# Nanobody design against a lasso peptide biosynthesis B2 protein

The binder covers a surface of the Solirubrobacterales lasso peptide biosynthesis B2 protein that is built from several strands, their neighbouring loops and a short stretch of helix. Structures and binding outcomes here all come from computational prediction, not from measurement.

Target sequence: MRRRPEIADARAAWWTWRAVRDVRAQLRAGAVRDVRVPAPPAVPERAGRAVRLILRRESPSCFERSLVLQRWLAAQGQPVDLIVGTEGGARGNFTAHAWLDGESQPDGHRYVEMLRLAP

Starting nanobody (VHH): QVQLQESGGGLVEAGGSLRLSCLGSGLENGVLAMGWFRQAPGKEREFVASIDVENGTTNYADSVKGRFTISRDNAKNTVYLQMSSLKPEDTAVYYCAGLFPAGFTVWGQGTQVTVSS

This is the structural model for those sequences.
Amino acid sequence: MRRRPEIADARAAWWTWRAVRDVRAQLRAGAVRDVRVPAPPAVPERAGRAVRLILRRESPSCFERSLVLQRWLAAQGQPVDLIVGTEGGARGNFTAHAWLDGESQPDGHRYVEMLRLAP
Amino acid sequence: QVQLQESGGGLVEAGGSLRLSCLGSGLENGVLAMGWFRQAPGKEREFVASIDVENGTTNYADSVKGRFTISRDNAKNTVYLQMSSLKPEDTAVYYCAGLFPAGFTVWGQGTQVTVSS
């Protein structure tokens, strides 16, 4: 990489900000399996810290976050499946959750896979 | 408004078979997957089987693989669970679930399956 690290971080951050908004708009328009995440810039893997920082700041839904992060990881040669599932719990915990294969589940939750989307 | 209605539960002897049905209404709003969960008395609700409504890919809990089959009739908006080689430990209330966009799940009221020794 011939560019300075802070430029790579800035490019990754800008891409992440735009990608979240693009994914959100597509989801609101009814796309689900057809959501197309814009290609990330060709920057070093360490710029992923900027990706994760922007994801935290933008407060995306779990599906928005997982789609954007999945696309970033695939571009870094680290493809992972996106999993969508629900809790098996009874009392009104009928929310779905989306995460990437291998991620820890949130404290106290045991989401069960119902759907798996390849990058 | 999405609604799910299970049917087909009952009492059956070990080694027997049952077919559960889940009739859905309002599914045209983009259901992603349908599935079955079960809950035995005093236990947490557990996953049984799911089917991807677009491509038909199925997934099963290890405890039911080879014995249970999930299927879907697209024309009738109905999902089935064919249960074979039933065991007493399969005794539970079986719930149909639908996974939808925007991260929510719809559940039916449940149907009781009781497997006697």

Numbering is sequential along each chain and follows no antibody scheme. Residues belong to the binder unless labelled as the target's. Each mutant is built on the running best, initially the starting nanobody.

## 1. V53E/L99Y

V53 in CDR2 grazes target R33, and L99 in CDR3 packs against target V84 and M114. Predicted engagement is greatly reduced relative to the running best. No reliable pose emerges, so the cause is unclear.

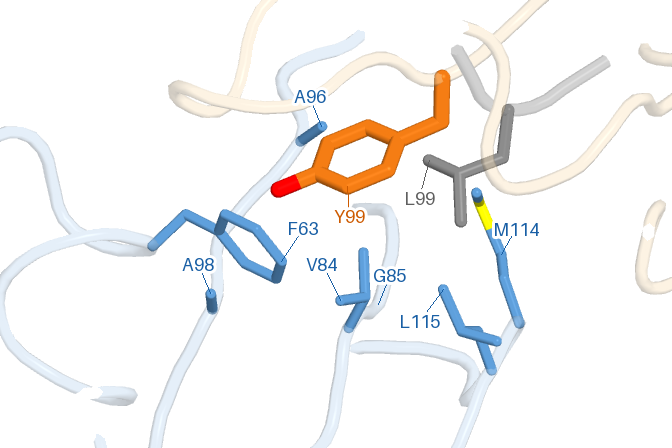
L99Y near target V84, M114 and L115, with the old side chain gray, the new one orange and target residues blue. Here and below, any dashes link polar atoms that lie close in one sampled model; the text follows the consensus of the predictions, so the two can differ.

## 2. N59D/L99W

N59 in CDR2 has no consistent contact, while L99 lies against target V84 and M114. With both changes, the predicted verdict is severe impairment. The complex again cannot be placed confidently. Both mutants so far put an aromatic ring at 99, hinting at limited room.

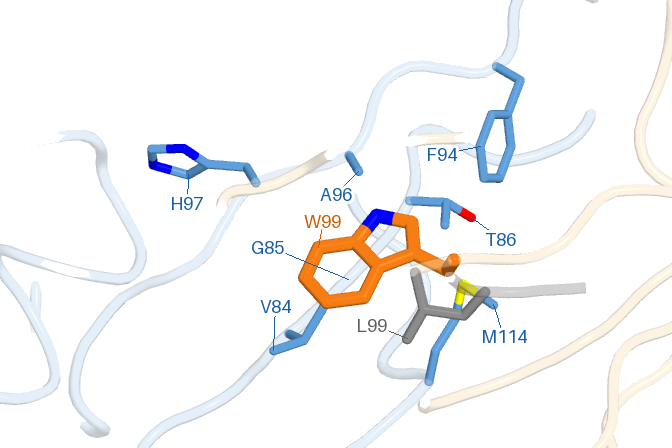
L99W near target V84, A96 and M114.

## 3. L32K/A97F

L32 in CDR1 touches target V32 and L115, and its backbone hydrogen-bonds to target R33. A97 in CDR3 has no regular partner. Modelled binding strength seems far lower than for the running best. No dependable pose is found, though lysine plausibly suits leucine's nonpolar surroundings poorly.

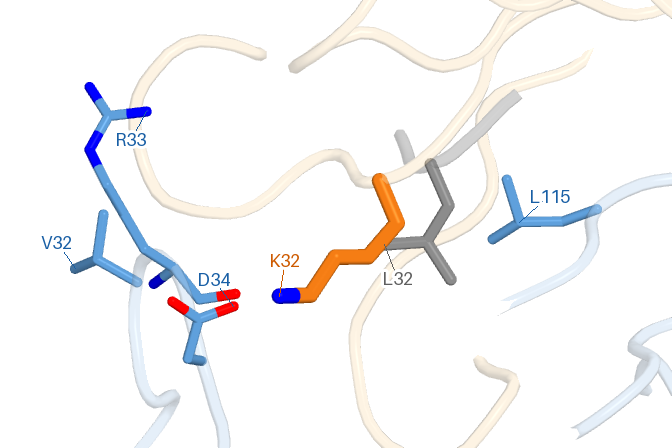
L32K near target V32, R33 and L115.

## 4. G103M

G103 in CDR3 makes a backbone-to-backbone hydrogen bond with target A96. With methionine here, predicted binding gets better. M103 keeps that bond and adds packing against target C62, F63, V84, A96, H97 and A98. Its flexible, nonpolar side chain probably fills a pocket between helix and strands that glycine leaves empty. G103M is carried forward.

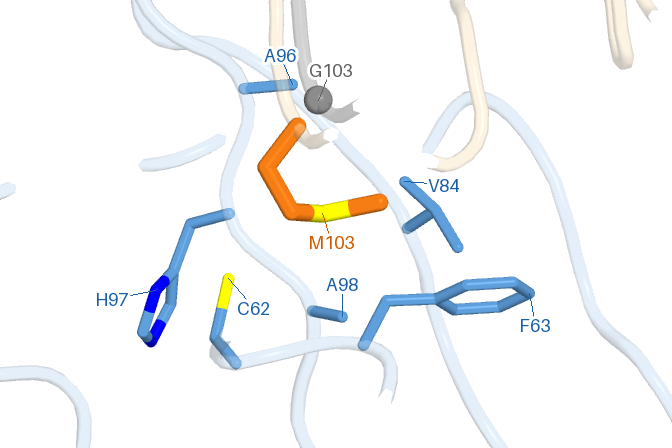
G103M among target C62, F63, V84, A96, H97 and A98.

## 5. L99Y

L99, which rests on target V84 and M114, now changes alone. The variant's computed affinity is much lower than the running best's. Y99 meets target A96 and M114 but leaves V84, the pose shifts, and M103 loses its backbone bond. The ring appears too bulky, displacing the binder from its seat.

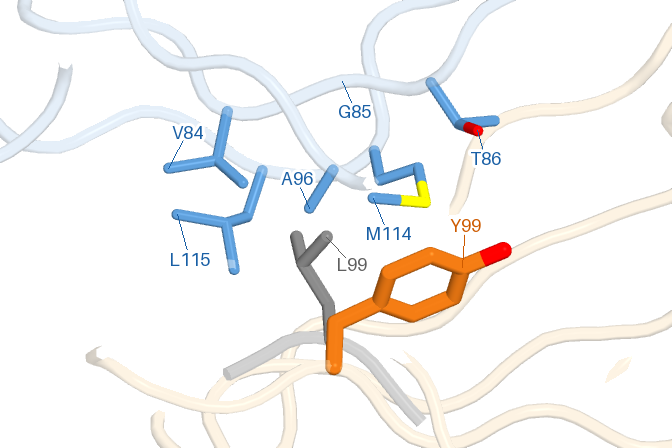
L99Y near target V84, A96 and M114.

## 6. E54S/L99F

E54 in CDR2 forms a salt bridge with target R33, and L99 contacts target V84 and M114. We'd expect this variant to bind more weakly than the running best. S54 still touches target R33 without the bridge, while F99 keeps only target M114. The pose moves again, suggesting that a ring fits poorly even without tyrosine's hydroxyl, although the serine may contribute.

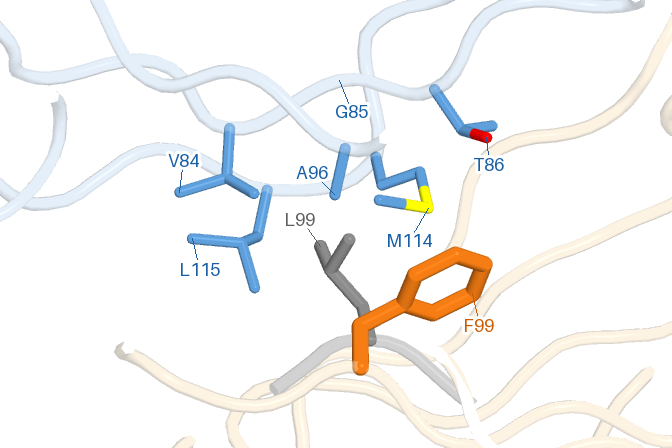
L99F near target V84, M114 and L115.

## 7. V53I/E54R

V53 brushes target R33, and E54 pairs with its charge. Predicted engagement improves relative to the running best. I53 remains marginal, and R54 lies against target R33. The salt bridges from positions 52 and 54 disappear, as does L32's backbone bond, but L32 gains target F63 and L99 gains target L115. Extra nonpolar packing may outweigh the lost polar contacts. Both changes are kept, their separate effects unknown.

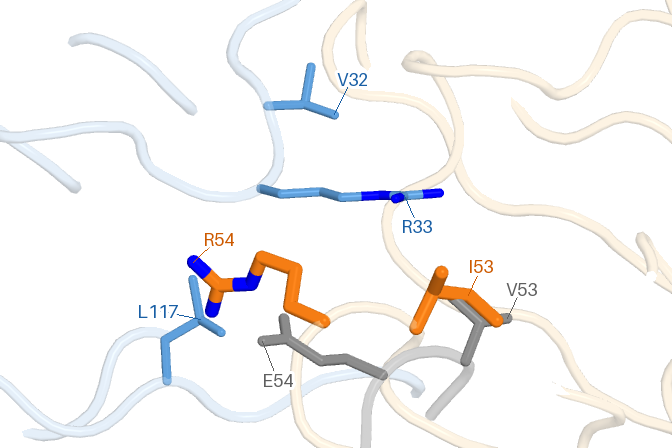
V53I/E54R near target V32, R33 and L117.

## 8. G30A/L32A

G30 in CDR1 skims target V32, while L32 packs against target F63 and L115. If both become alanine, the modelled result is a large impairment. A30 has no lasting contact, A32 scarcely reaches target L115, and M103's backbone bond is lost. Alanine is probably too short to cover the nonpolar patch under position 32.

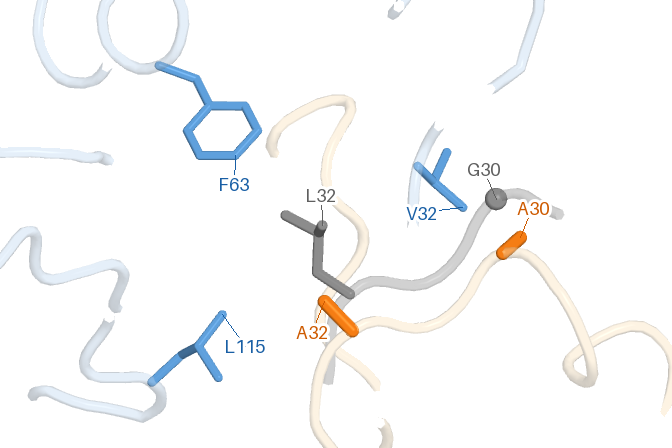
G30A/L32A near target V32, F63 and L115.

## 9. N29P/T105L

N29 in CDR1 lightly touches target G30 and V32. T105 in CDR3 rests on target T86 and hydrogen-bonds to the backbone of target F94. Predicted binding strength seems level with the running best. P29 meets target G30, and L105 trades threonine's contacts for packing on target F94 and M114. Gains and losses may cancel, and neither change is kept.

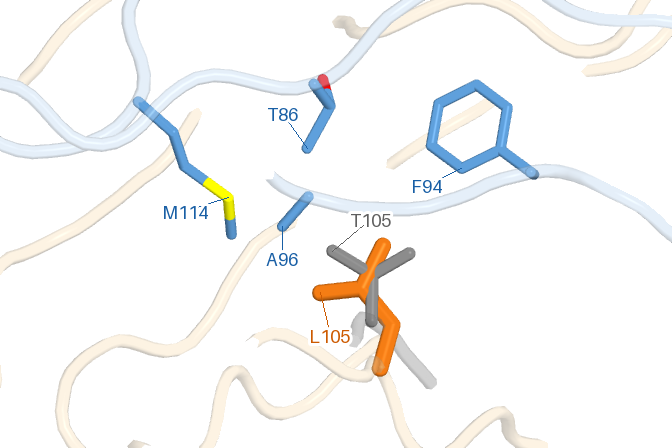
T105L near target T86, F94 and M114.

## 10. D52W/F104A

D52 in CDR2 lies against target L115, and F104 in CDR3 grazes target F94 and A96. Here, predicted binding gets much worse, and no trustworthy pose results. Tryptophan could crowd the interface, or alanine could leave CDR3 unsupported, but there are no contacts to settle it.

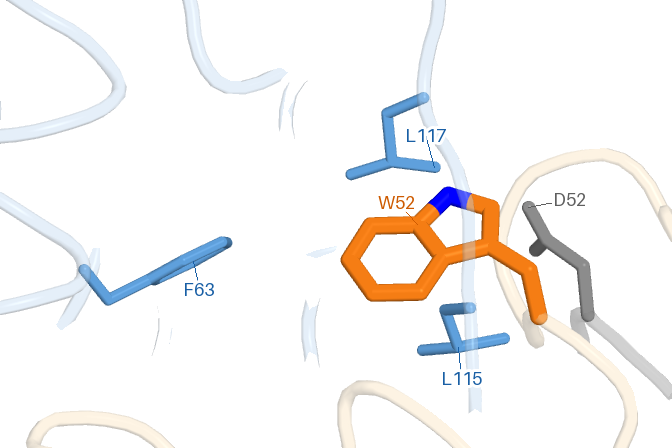
D52W near target F63, L115 and L117.

## 11. L99F/F104Y

L99 now touches target V84, M114 and L115, while F104 only brushes target F94 and A96. Computed affinity is far below the running best's. F99 retains just target M114, Y104 has no stable contact, and M103 loses its backbone bond. This echoes L99Y alone, so the ring at 99 is the likelier cause.

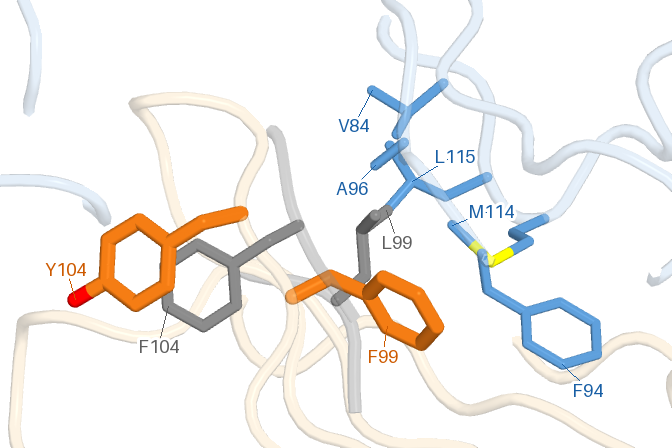
L99F/F104Y near target V84, F94, A96, M114 and L115.

## 12. L32Y/R54D

L32 sits on target F63 and L115, and R54 on target R33. We'd expect weaker binding than the running best's. D54 forms a salt bridge with target R33, but Y32 swaps target F63 for V32, and S50 loses its hydrogen bond to the backbone of target M114. Charge pairing apparently cannot make up for a disturbed fit nearby.

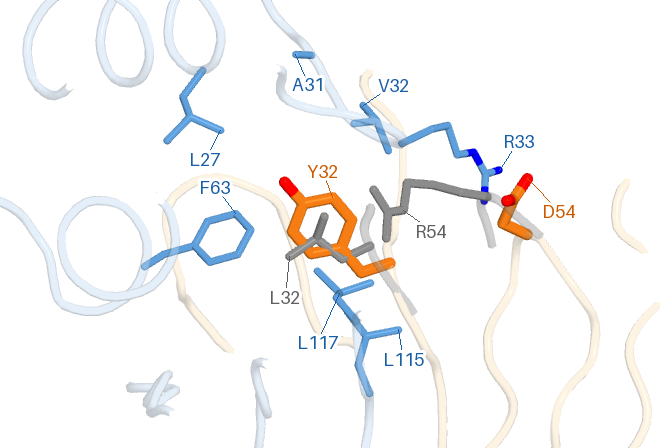
L32Y/R54D near target V32, R33, F63 and L115.

## 13. N55T/P101A

N55 in CDR2 makes no sustained contact, and P101 in CDR3 packs against target V32 and F63. Predicted engagement is greatly improved relative to the running best. T55 also makes none and A101 keeps proline's partners, so direct contacts explain little. Elsewhere, V31 gains a backbone hydrogen bond to target R33, and I53 settles against that arginine. Removing proline's constraint may let the loops seat better, though neither change is tested alone. Both are carried forward.

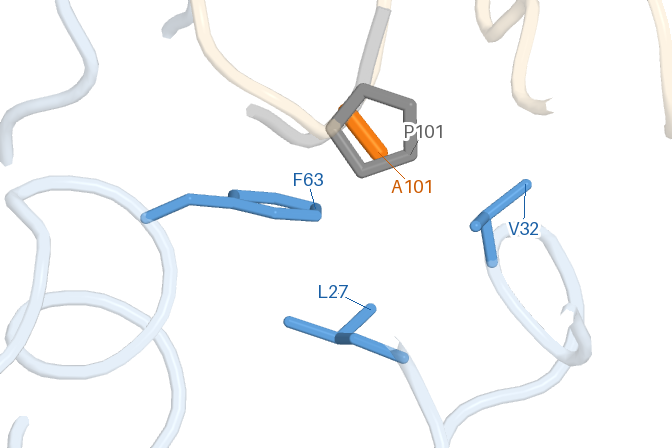
P101A near target L27, V32 and F63.

## 14. D52L/R54N

D52 contacts target L115, while R54 packs against target R33 and now hydrogen-bonds to its backbone. With these changes, the predicted verdict is major impairment. L52 hardly reaches target L115, N54 keeps the packing without the bond, and the pose shifts, breaking V31's bond too. Asparagine may be too short to hold this edge in place.

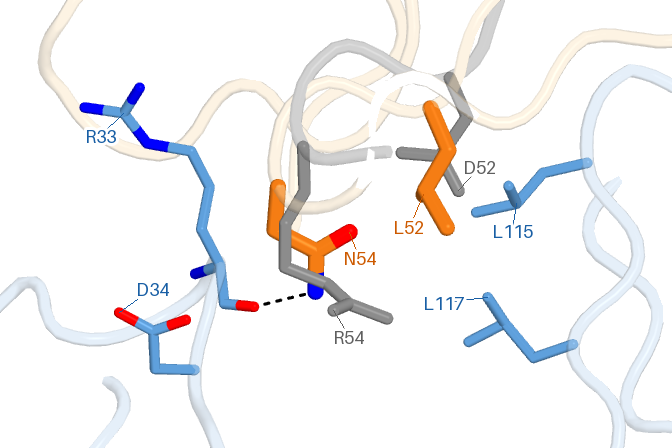
D52L/R54N near target R33, D34 and L115.

## 15. N59H/M103F

N59 skims target E113, and M103 occupies the pocket running from target C62 to A98. Modelled binding strength seems far lower than for the running best. H59 gains a hydrogen bond to target E113, but F103 touches only target F63 and V84 and loses the backbone bond to target A96. A rigid ring probably cannot follow the pocket as methionine does.

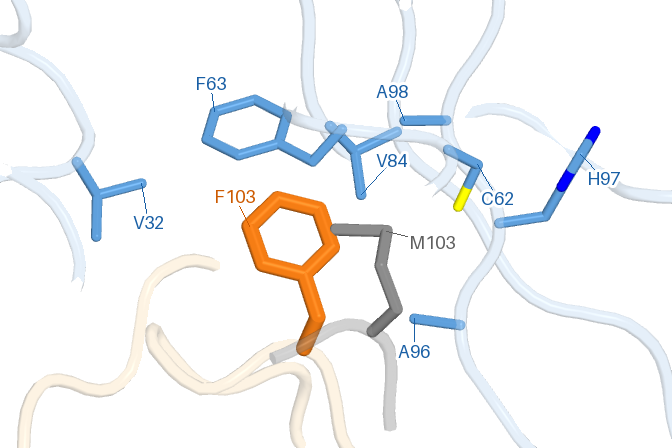
M103F near target C62, F63, V84 and A96.

## 16. V31I/T105F

The backbone of V31 in CDR1 bonds to target R33. T105 touches target T86 and hydrogen-bonds to the backbone of target F94. For this pair, predicted binding gets much worse. I31 merely grazes target V32. F105 packs against target T86, F94, A96 and M114, yet the hydrogen bonds at 31, 103 and 105 vanish, along with R45's hold on target G88. The ring may wedge CDR3 away from the target strand.

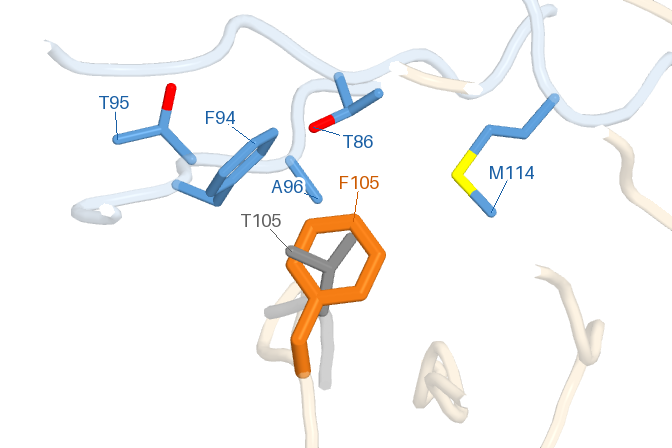
T105F near target T86, F94, A96 and M114.

## 17. S50L

S50 in CDR2 touches target M114 and hydrogen-bonds to its backbone. The variant's computed affinity is much lower than the running best's. L50 packs against target M114 and L115 but has no hydroxyl for the bond. The pose shifts, and V31 and R45 lose their hydrogen bonds. This site seems to need a small polar side chain.

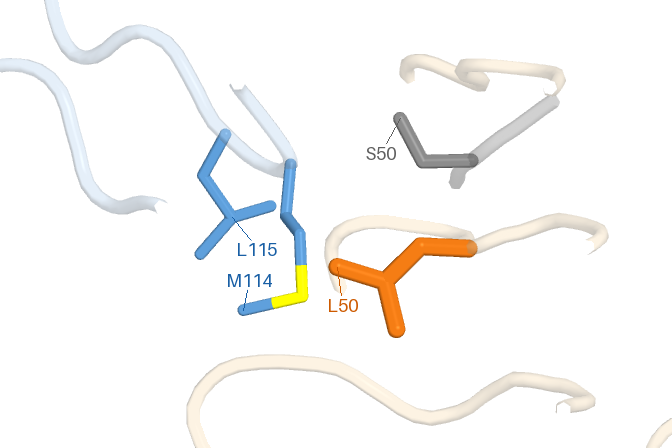
S50L near target M114 and L115.

## 18. G35H/R54Y

G35 in CDR1 lies just within reach of target M114, and R54 bonds to the backbone of target R33. We'd expect far weaker binding than the running best's. No credible pose is obtained. Histidine may not fit in glycine's space, and tyrosine may not replace arginine's bond, but both explanations are tentative.

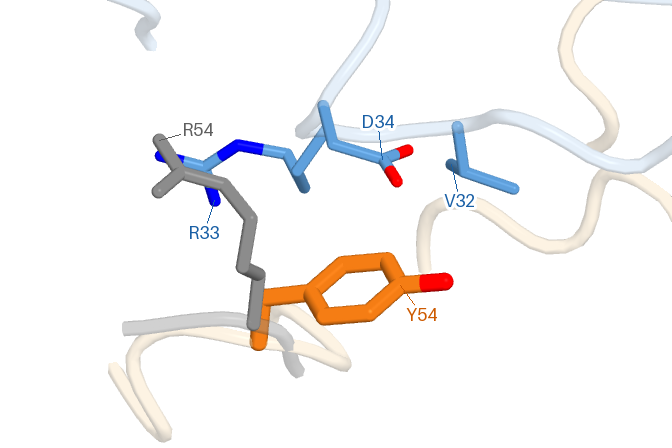
R54Y near target V32, R33 and D34.

## The best design and what the target wants

The best design is mutant 13, carrying V53I/E54R/N55T/P101A/G103M. Its modelled interface is confident, and it is predicted to bind far better than the starting nanobody.

Final sequence: QVQLQESGGGLVEAGGSLRLSCLGSGLENGVLAMGWFRQAPGKEREFVASIDIRTGTTNYADSVKGRFTISRDNAKNTVYLQMSSLKPEDTAVYYCAGLFAAMFTVWGQGTQVTVSS

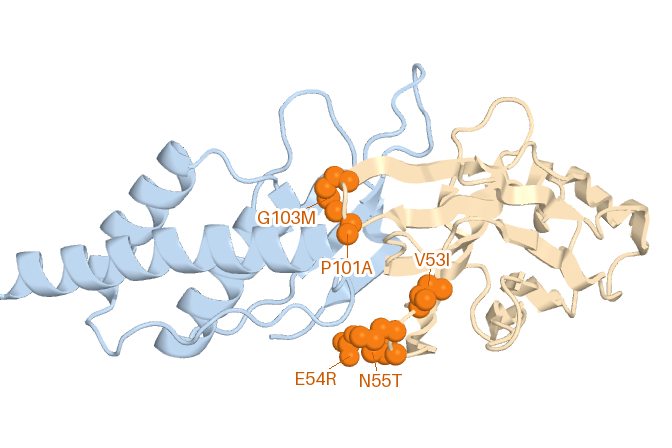
The whole final complex, with the target pale blue, the binder pale orange and side chains that differ from the start as orange spheres.

The predictions favor medium-sized nonpolar side chains at the centre: methionine at 103 in the pocket by target C62, F63 and A96, leucine at 99 on target V84, M114 and L115, and leucine at 32 on target F63 and L115. Framework residues F37, R45, F47 and W107 extend the interface but are not varied here.

Around that centre, they favor hydrogen bonds to the target's backbone: from S50 to target M114, from M103 to target A96, from T105 to target F94, and from R54 to target R33, which V31 also bonds to. Leucine is tolerated at 105 alongside N29P. I53 with R54, and T55 with A101, are supported only as pairs.

The predictions argue against aromatic rings at 99 and bulk at 50. Paired changes also caution against rings at 32, 103 and 105, against lysine or alanine at 32, and against replacing D52. A salt bridge to target R33 appears dispensable, and extra packing tends not to pay when it costs backbone hydrogen bonds.